Scientist: The target is Ribonuclease H, with this sequence: MSDTEASKQVIIYTDGACSKNPGPGGWAAVLKYGEHIKEVSGGEPHTTNQRMEIMAVIGALRVLKQPCDVVVYSDSAYVINCFQQKWYVNWQRNGWRNSKGETVQNRDLWEELLSVMAPHKVQWKKVKGHAGVAWNERCDELARAAIPR

The starting nanobody, numbered sequentially rather than by an antibody scheme, is: EVQLVESGGGLVQAGGSLRLFCAASGFTVSSNEVAWLRQAPGKRREWVADIFSNGATDYADSVKDRFTISRDNAKNTVSLQMNSLKPEDTAIYFCARHIREFPFAPDEVREDDYYWGQGTQVTVSS

Co-folded model of the target and the binder:
């Protein structure tokens, strides 16, 4: 792969936060394309940390106006593991049931995320290094600022 | 030679409407990302709206639901319908072609990213 193809990727950092869990929460993402940056965020009065972590990715992908190669950085094991361990594949096959036979939590957001992902090629990575931590801290700041009062 | 020529600006009372037009030459509007940006007195140029080559559109929050960007591929023009105008919409409005298409509208306007028109003045009186 040439460096030119790698430079055309959209890099997305995401984070979610709640003042109480469950309770008021916010989500944020920073999209990067070369030197160009876009920050997005939103808030919910009654939500959870896990829901805000998923929403941050949904909100970021909704901003894209064309199919893209995307790398999503998150410090959320919940979000990262779903895609790295392919939890969603098993859920789609078994009708979205967990090991107890109950509907998987946050199915509504997982299905929405899969829908907004469909036009894109998405890679999932854990936040690493000083630069990645700094962008993730920016997302945390934006997410906390978006929490409704 | 890439050229963009804006027209349709003028003086209008608050609550009124204007339609701006951008005539493009040297490129086709159907194959390029074209934007409207504006510069209010004493302020930096700010992004207003984009239309992408695939027809998708995006708007700044300050104009969402009031402004509509569209294009006419046969006439090679882009237009901006501006409704419910406010005094803070007073600015020189520029039609601009992106040098390259971006997957989203960046938060910061970089003048080096565009080919610019000359601009058209829109003045909204209170």
């Amino acid at each position: 792969m040439s460096d030119t193809e790698a430079s055309k990727q959209v890099i997305i950092y995401t984070d979610g936060a709640c003042s109480k869990n469950p309770g008021p929460g916010g989500w944020a993402a920073v999209l990067k394309y070369g030197e160009h940056i876009k920050e997005v965020s939103g808030g919910e009065p009654h939500t959870t940390n896990q829901r805000m972590e998923i929403m941050a990715v949904i909100g970021a992908l909704r901003v894209l106006k064309q199919p893209c190669d995307v790398v999503v950085y998150s410090d959320s094991a919940y979000v990262i593991n779903c895609f790295q361990q392919k939890w969603y594949v098993n859920w789609q096959r078994n009708g979205w049931r967990n090991s107890k036979g109950e509907t998987v939590q946050n199915r509504d957001l997982w299905e929405e995320l899969l829908s907004v992902m469909a036009p894109h090629k998405v890679q999932w990575k854990k936040v690493k290094g000083h630069a990645g931590v700094a962008w993730n801290e920016r997302c945390d700041e934006l997410a906390r600022a978006a929490i409704p009062r | 030679e890439v050229q963009l020529v804006e027209s349709g600006g003028g003086l209008v009372q608050a609550g009124g409407s204007l339609r701006l037009f951008c005539a493009a030459s040297g490129f086709t509007v159907s194959s390029n990302e074209v934007a409207w940006l504006r510069q209010a007195p004493g302020k930096r140029r700010e992004w207003v709206a984009d239309i992408f080559s695939n027809g998708a559109t995006d708007y700044a929050d300050s104009v969402k639901d009031r402004f509509t960007i569209s294009r006419d591929n046969a006439k090679n023009t882009v237009s901006l319908q501006m409704n419910s105008l406010k005094p803070e919409d007073t600015a020189i409005y520029f039609c601009a072609r992106h040098i390259r298409e971006f997957p989203f509208a960046p938060d910061e306007v970089r003048e080096d990213d565009y080919y610019w028109g000359q601009g058209t003045q829109v003045t909204v009186s209170s």

Colleague: Every structure and outcome here is a computed prediction, with nothing measured in a lab.

Scientist: The first round is Arg110Gly, in the binder's CDR3. What happens?

Colleague: It is expected to hurt. Arg110 forms a salt bridge with the target's Glu35, and with glycine the nanobody cannot be placed reliably on the target. Glycine removes the positive charge and loosens the backbone, and either could matter. The starting design remains the baseline.

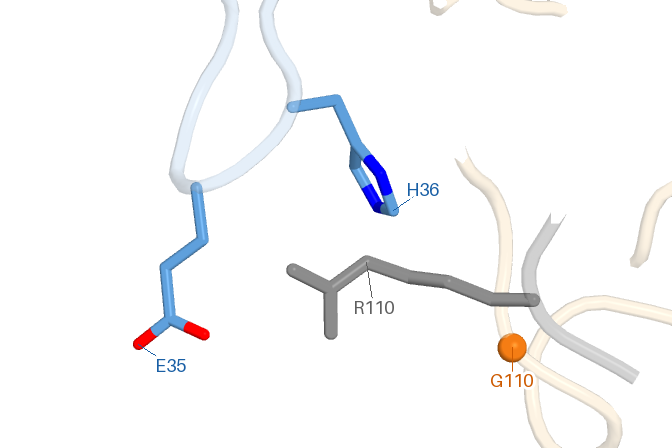
Arg110Gly near the target's Glu35 and His36, with the old side chain in gray, the new residue in orange and target residues in blue. These views use one predicted model apiece and draw its polar contacts as dashes; the description keeps to bonds found in a majority of the models.

Scientist: What about Glu101Met, in the same loop?

Colleague: Predicted binding is about the same. Glu101 only grazes the target's Tyr33 and Gln66, and methionine just brushes Gln66. A hydrophobic side chain seems to find little to bury itself against here, so glutamate stays.

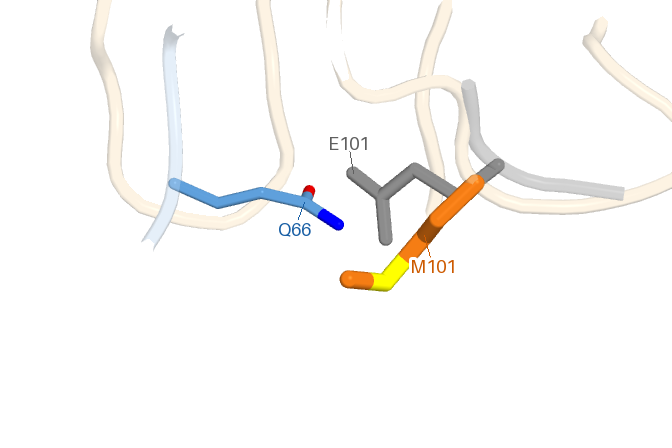
Glu101Met beside the target's Gln66.

Scientist: Over in CDR2, how does Asp58Glu fare?

Colleague: It is expected neither to help nor to hurt. Asp58 rests against the target's Lys65, while glutamate, with the same charge on a longer side chain, makes no lasting contact with the target. That packing appears dispensable in this design, and the baseline is unchanged.

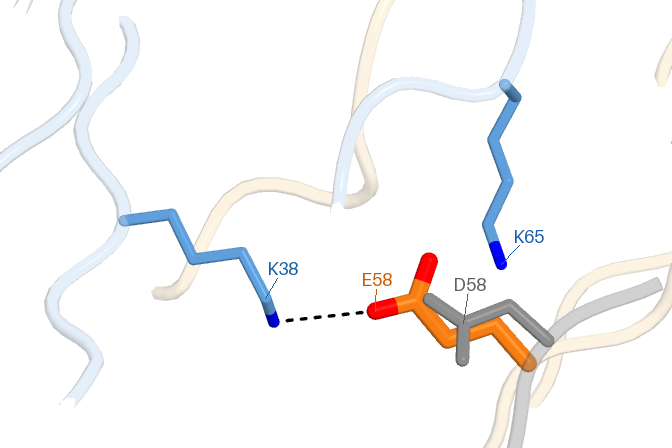
Asp58Glu with the target's Lys38 and Lys65.

Scientist: And Phe102Leu, in CDR3?

Colleague: That gives a better predicted binder, which becomes the baseline. Both side chains lie against the target's Tyr33 and His36, so the contacts alone don't explain the gain. Leucine may fit beside those rings more comfortably than a larger, rigid phenyl group, while still offering a hydrophobic surface.

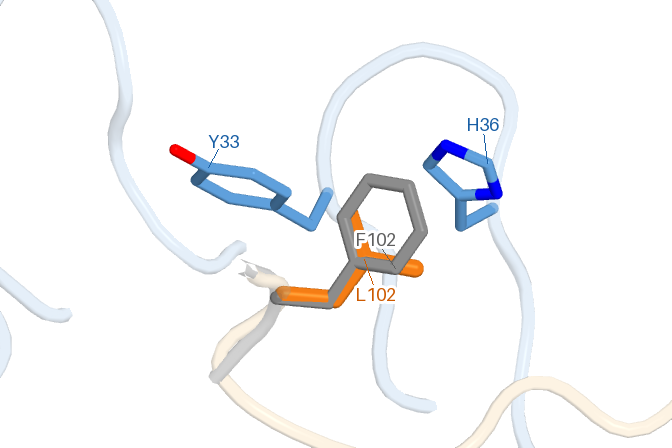
Phe102Leu against the target's Tyr33 and His36.

Scientist: With Leu102 in place, what does Pro103Val do next door?

Colleague: It is expected to help, and it is carried forward. Proline packs against the target's Val10 and Tyr33, whereas valine meets Tyr33 and Cys68, keeping the main-chain hydrogen bond with Lys65. The binder's Glu101 and the backbone of Leu102 also gain hydrogen bonds to the target's Gln66, although Ala56 in CDR2 loses touch with Lys65. Removing proline's ring plausibly frees the loop to settle against Gln66.

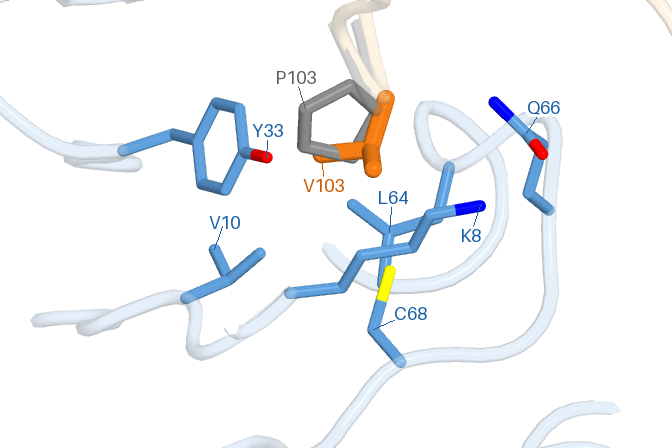
Pro103Val among the target's Lys8, Val10, Tyr33, Leu64, Gln66 and Cys68.

Scientist: Further along CDR3, how does Pro106Val compare?

Colleague: It too makes a better predicted binder, so Val106 joins the baseline. Like proline, it leans on the target's His36. The binder's Ala56 regains its contact with Lys65, but its Phe104 loses the target's Lys32 and Ile37, and its Asp107 loses a main-chain hydrogen bond with Ile37. The loop seems to shift, though that mixed exchange doesn't clearly account for the improvement.

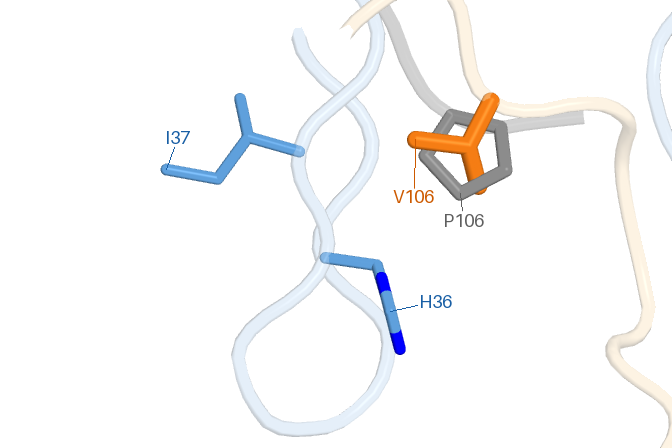
Pro106Val next to the target's His36 and Ile37.

Scientist: What if that position changes again, with Val106Leu?

Colleague: That is expected to hurt badly. Valine's packing against the target's His36 gives way to a complex with no dependable arrangement. Leucine is just one carbon larger, but it reaches further and branches further from the backbone, which suggests limited room or a loop sensitive to side-chain shape. Val106 stays.

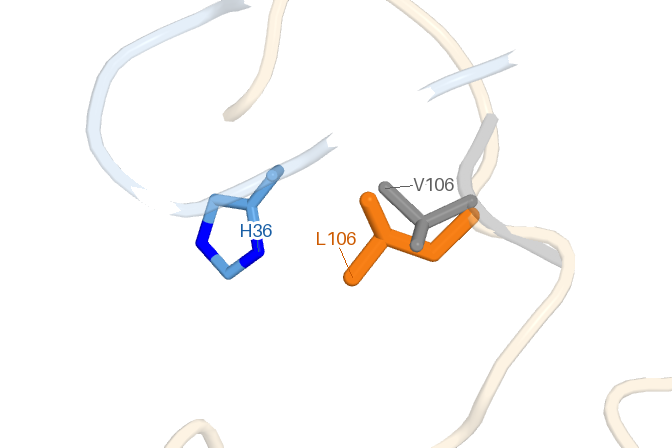
Val106Leu by the target's His36.

Scientist: How does the round with Phe104Ile, also in CDR3, turn out?

Colleague: The variant is a far poorer predicted binder. Phe104 nestles among the target's Leu31, Tyr33, His36, Lys38 and Val63, where aliphatic groups and rings suit a broad aromatic side chain. With isoleucine, no convincing docked structure emerges. Hydrophobicity alone is apparently not enough, and phenylalanine is kept.

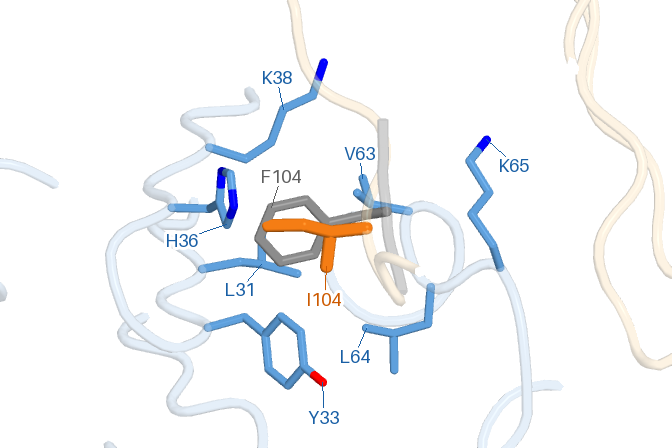
Phe104Ile amid the target's Leu31, Tyr33, His36, Lys38, Val63, Leu64 and Lys65.

Scientist: Back at position 101, what comes of Glu101Gln?

Colleague: It is expected to hurt a great deal, so Glu101 remains. Glutamate lightly touches the target's Tyr33 and Gln66; glutamine grazes only Tyr33, and the binder's Leu102 stops packing against that ring. These are small changes for so large an effect. Charge alone is a doubtful explanation, since neutral methionine is tolerated in the starting design, but the intervening substitutions may have made the loop more dependent on glutamate.

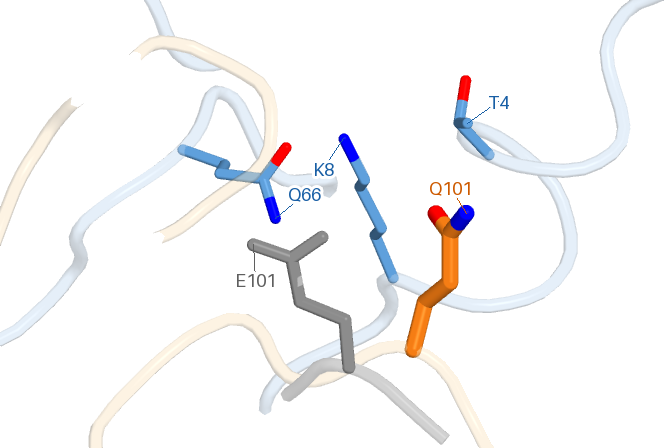
Glu101Gln with the target's Thr4, Lys8 and Gln66.

Scientist: And the substitution Phe104Val?

Colleague: A much poorer predicted binder results, and the baseline holds. Phenylalanine spans from Leu31 and Tyr33 on a target strand to Val63 on a helix, while the valine variant has no trustworthy placement. Like isoleucine, valine branches close to the backbone and probably cannot fill the space the ring occupies.

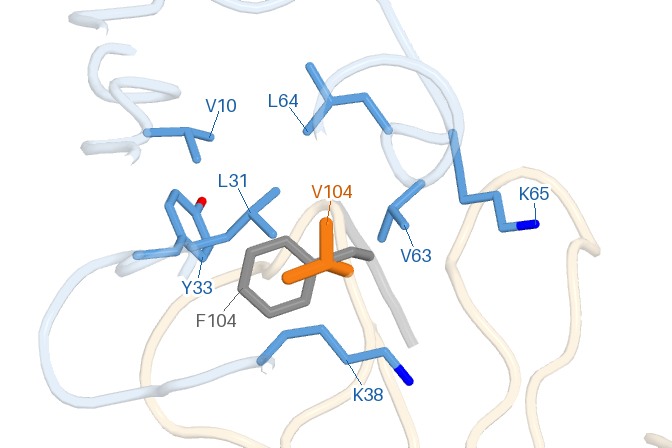
Phe104Val with target residues including Val10, Leu31, Tyr33, Lys38 and Val63.

Scientist: Toward the end of CDR3, what is the effect of Asp113Tyr?

Colleague: It is expected to hurt severely and is not kept. Asp113 makes only glancing contact with the target's His36, yet with tyrosine the nanobody's position becomes uncertain. So slight a contact doesn't explain the loss. Aspartate might support the loop's own shape, or the bulky ring might disturb it.

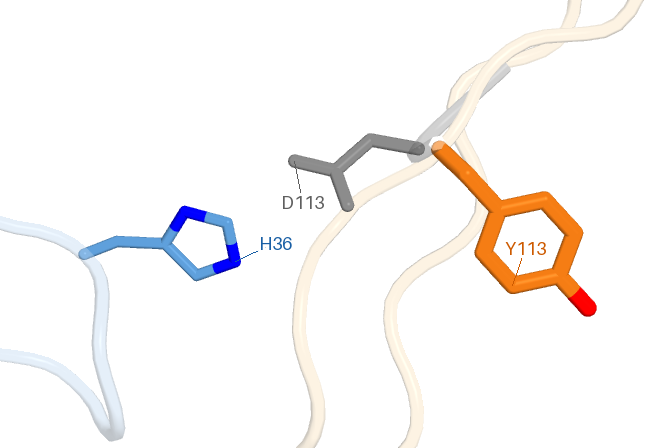
Asp113Tyr near the target's His36, with the variant superimposed on the baseline's pose.

Scientist: What does Leu102Arg do?

Colleague: It makes a poorer predicted binder. Arginine keeps leucine's packing against the target's Tyr33 and His36, along with the backbone hydrogen bond to Gln66. Elsewhere, the binder's Phe104 trades the target's His36 for Leu64, and Asp58 in CDR2 loses the salt bridge it makes with Lys65 in the current baseline. The long, charged side chain may be accommodated at the expense of other contacts, so leucine stays.

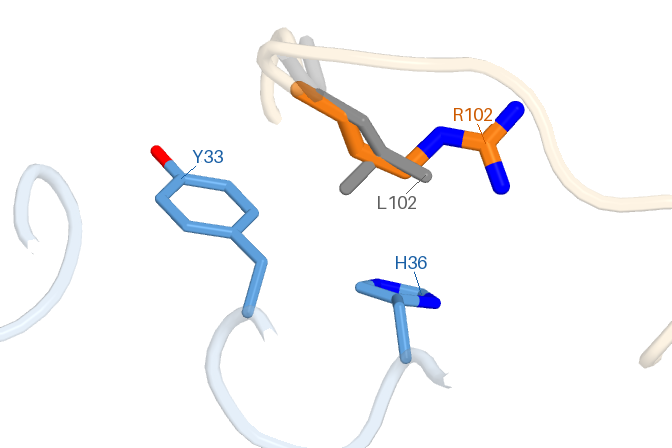
Leu102Arg alongside the target's Tyr33 and His36.

Scientist: And Leu102Pro, at the same spot?

Colleague: That one is expected to hurt greatly, and it is set aside. Leucine packs against the target's Tyr33 and His36 and bonds to Gln66 through its backbone, but proline leaves no well-defined complex. Proline lacks a backbone NH and restricts the chain's angles, so it could disrupt the hydrogen bonding and the packing together.

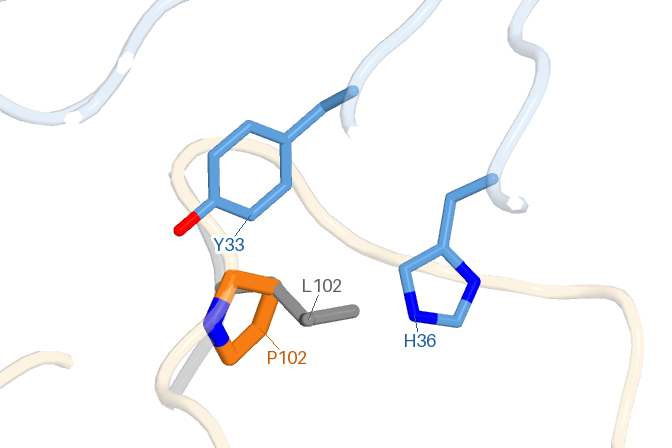
Leu102Pro with the target's Tyr33 and His36.

Scientist: In CDR2, how does Thr57Val do?

Colleague: There is no real change in predicted binding. Thr57 makes a backbone hydrogen bond to the target's Lys65, while the similarly shaped valine only skims that residue. Neither the bond nor threonine's hydroxyl looks essential, and the baseline keeps Thr57.

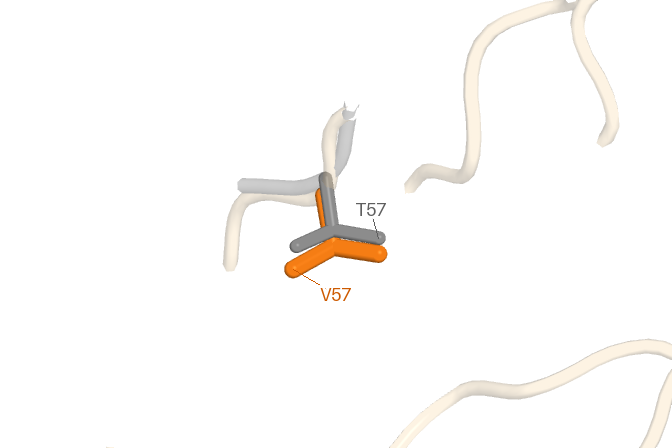
Thr57Val, with no target residue near enough to be drawn.

Scientist: What about Phe104Met, in CDR3?

Colleague: It is a poorer predicted binder, though the drop is smaller than with isoleucine or valine. Methionine still reaches the target's Leu31, Lys38 and Val63 and adds Leu64, but it gives up Tyr33 and His36. The binder's Asp58 also loses its salt bridge with Lys65. A long, flexible side chain seems to replace some of the ring's reach without its aromatic packing. Phe104 is retained.

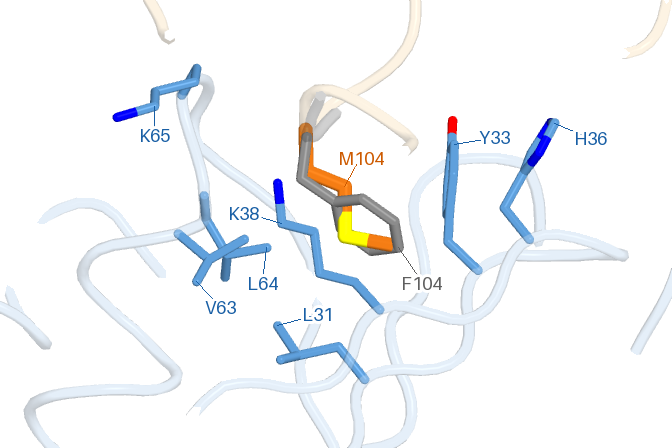
Phe104Met among the target's Leu31, Tyr33, His36, Lys38, Val63, Leu64 and Lys65.

Scientist: How does Val106Trp compare with the baseline?

Colleague: It is expected to hurt sharply. Valine sits against the target's His36, whereas the tryptophan variant finds no reliable way to dock. Together with the leucine result, this suggests that the position has room only for a compact side chain, and valine keeps its place.

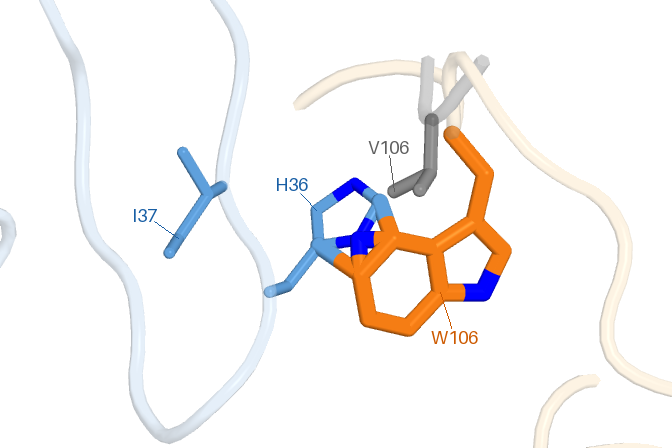
Val106Trp beside the target's His36 and Ile37.

Scientist: What happens with Leu102Tyr?

Colleague: The result is a poorer predicted binder, so Leu102 stays. Tyrosine preserves the packing with the target's Tyr33 and His36 and the backbone bond to Gln66, and it even adds a hydrogen bond to His36. The contacts don't explain the decline, but phenylalanine and arginine also trail leucine, which hints that larger side chains fit less well.

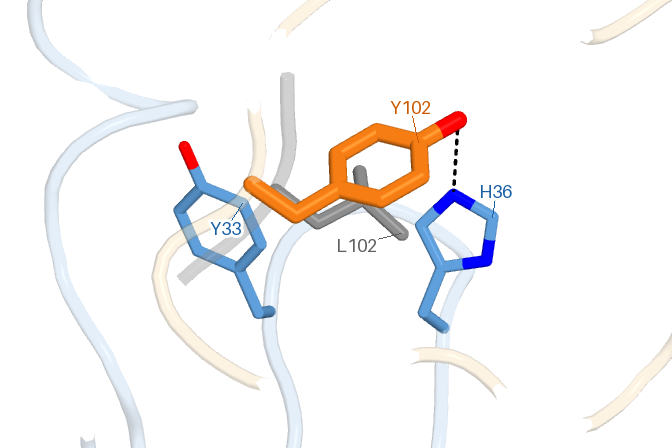
Leu102Tyr against the target's Tyr33 and His36.

Scientist: And Thr57Asn, in CDR2?

Colleague: It leaves predicted binding essentially level and is not carried forward. Asparagine makes the same backbone hydrogen bond to the target's Lys65 as threonine does. With valine also tolerated, the side chain here appears to contribute little.

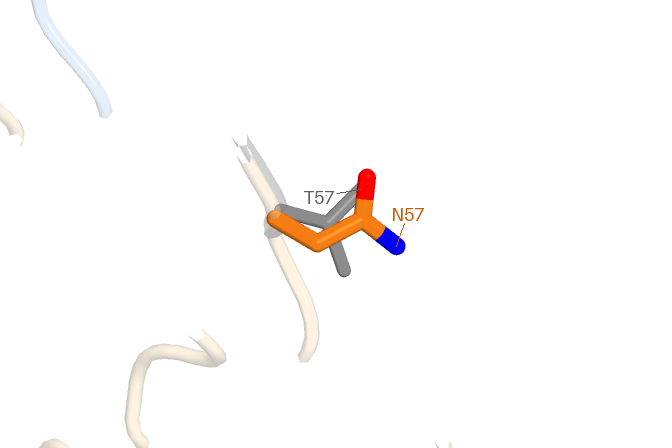
Thr57Asn, with no target residue close enough to appear.

Scientist: Which design comes out best overall?

Colleague: The one combining Phe102Leu, Pro103Val and Pro106Val. It is a far better predicted binder than the start, although confidence in its modelled interface is only moderate. Its sequence is: EVQLVESGGGLVQAGGSLRLFCAASGFTVSSNEVAWLRQAPGKRREWVADIFSNGATDYADSVKDRFTISRDNAKNTVSLQMNSLKPEDTAIYFCARHIRELVFAVDEVREDDYYWGQGTQVTVSS

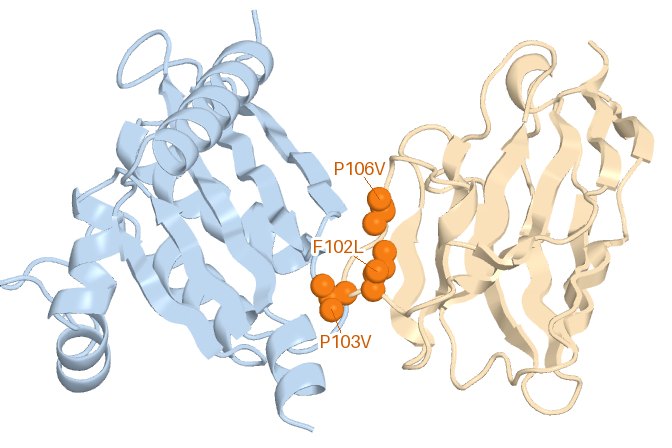
The whole final complex, with the target in pale blue, the binder in pale orange and the side chains that differ from the start as orange spheres.

Scientist: So what does this target want from a binder?

Colleague: The predictions favor a CDR3 that lays closely fitted hydrophobic side chains around the target's Tyr33 and His36. On the binder, that means phenylalanine at 104, reaching to the target's Leu31 and Val63, with leucine at 102 and compact valines at 103 and 106. Backbone hydrogen bonds tie this stretch to the target's Lys38, Lys65 and Gln66, and the binder's Arg110 supplies a positive charge opposite Glu35.

CDR2 gathers around the target's Lys65 through Phe52, Asn54, Ala56, Thr57 and Asp58, with Asp58 pairing with both Lys65 and Lys38. Position 57 is tolerant, as is 58 toward glutamate in the starting design.

The predictions disfavor proline at 102, 103 or 106, larger side chains at 102 or 106, aliphatic replacements for the ring at 104, and glycine at 110. They also favor keeping Glu101 and Asp113: both have only light contact with the target, yet glutamine at 101 or tyrosine at 113 is expected to weaken binding greatly.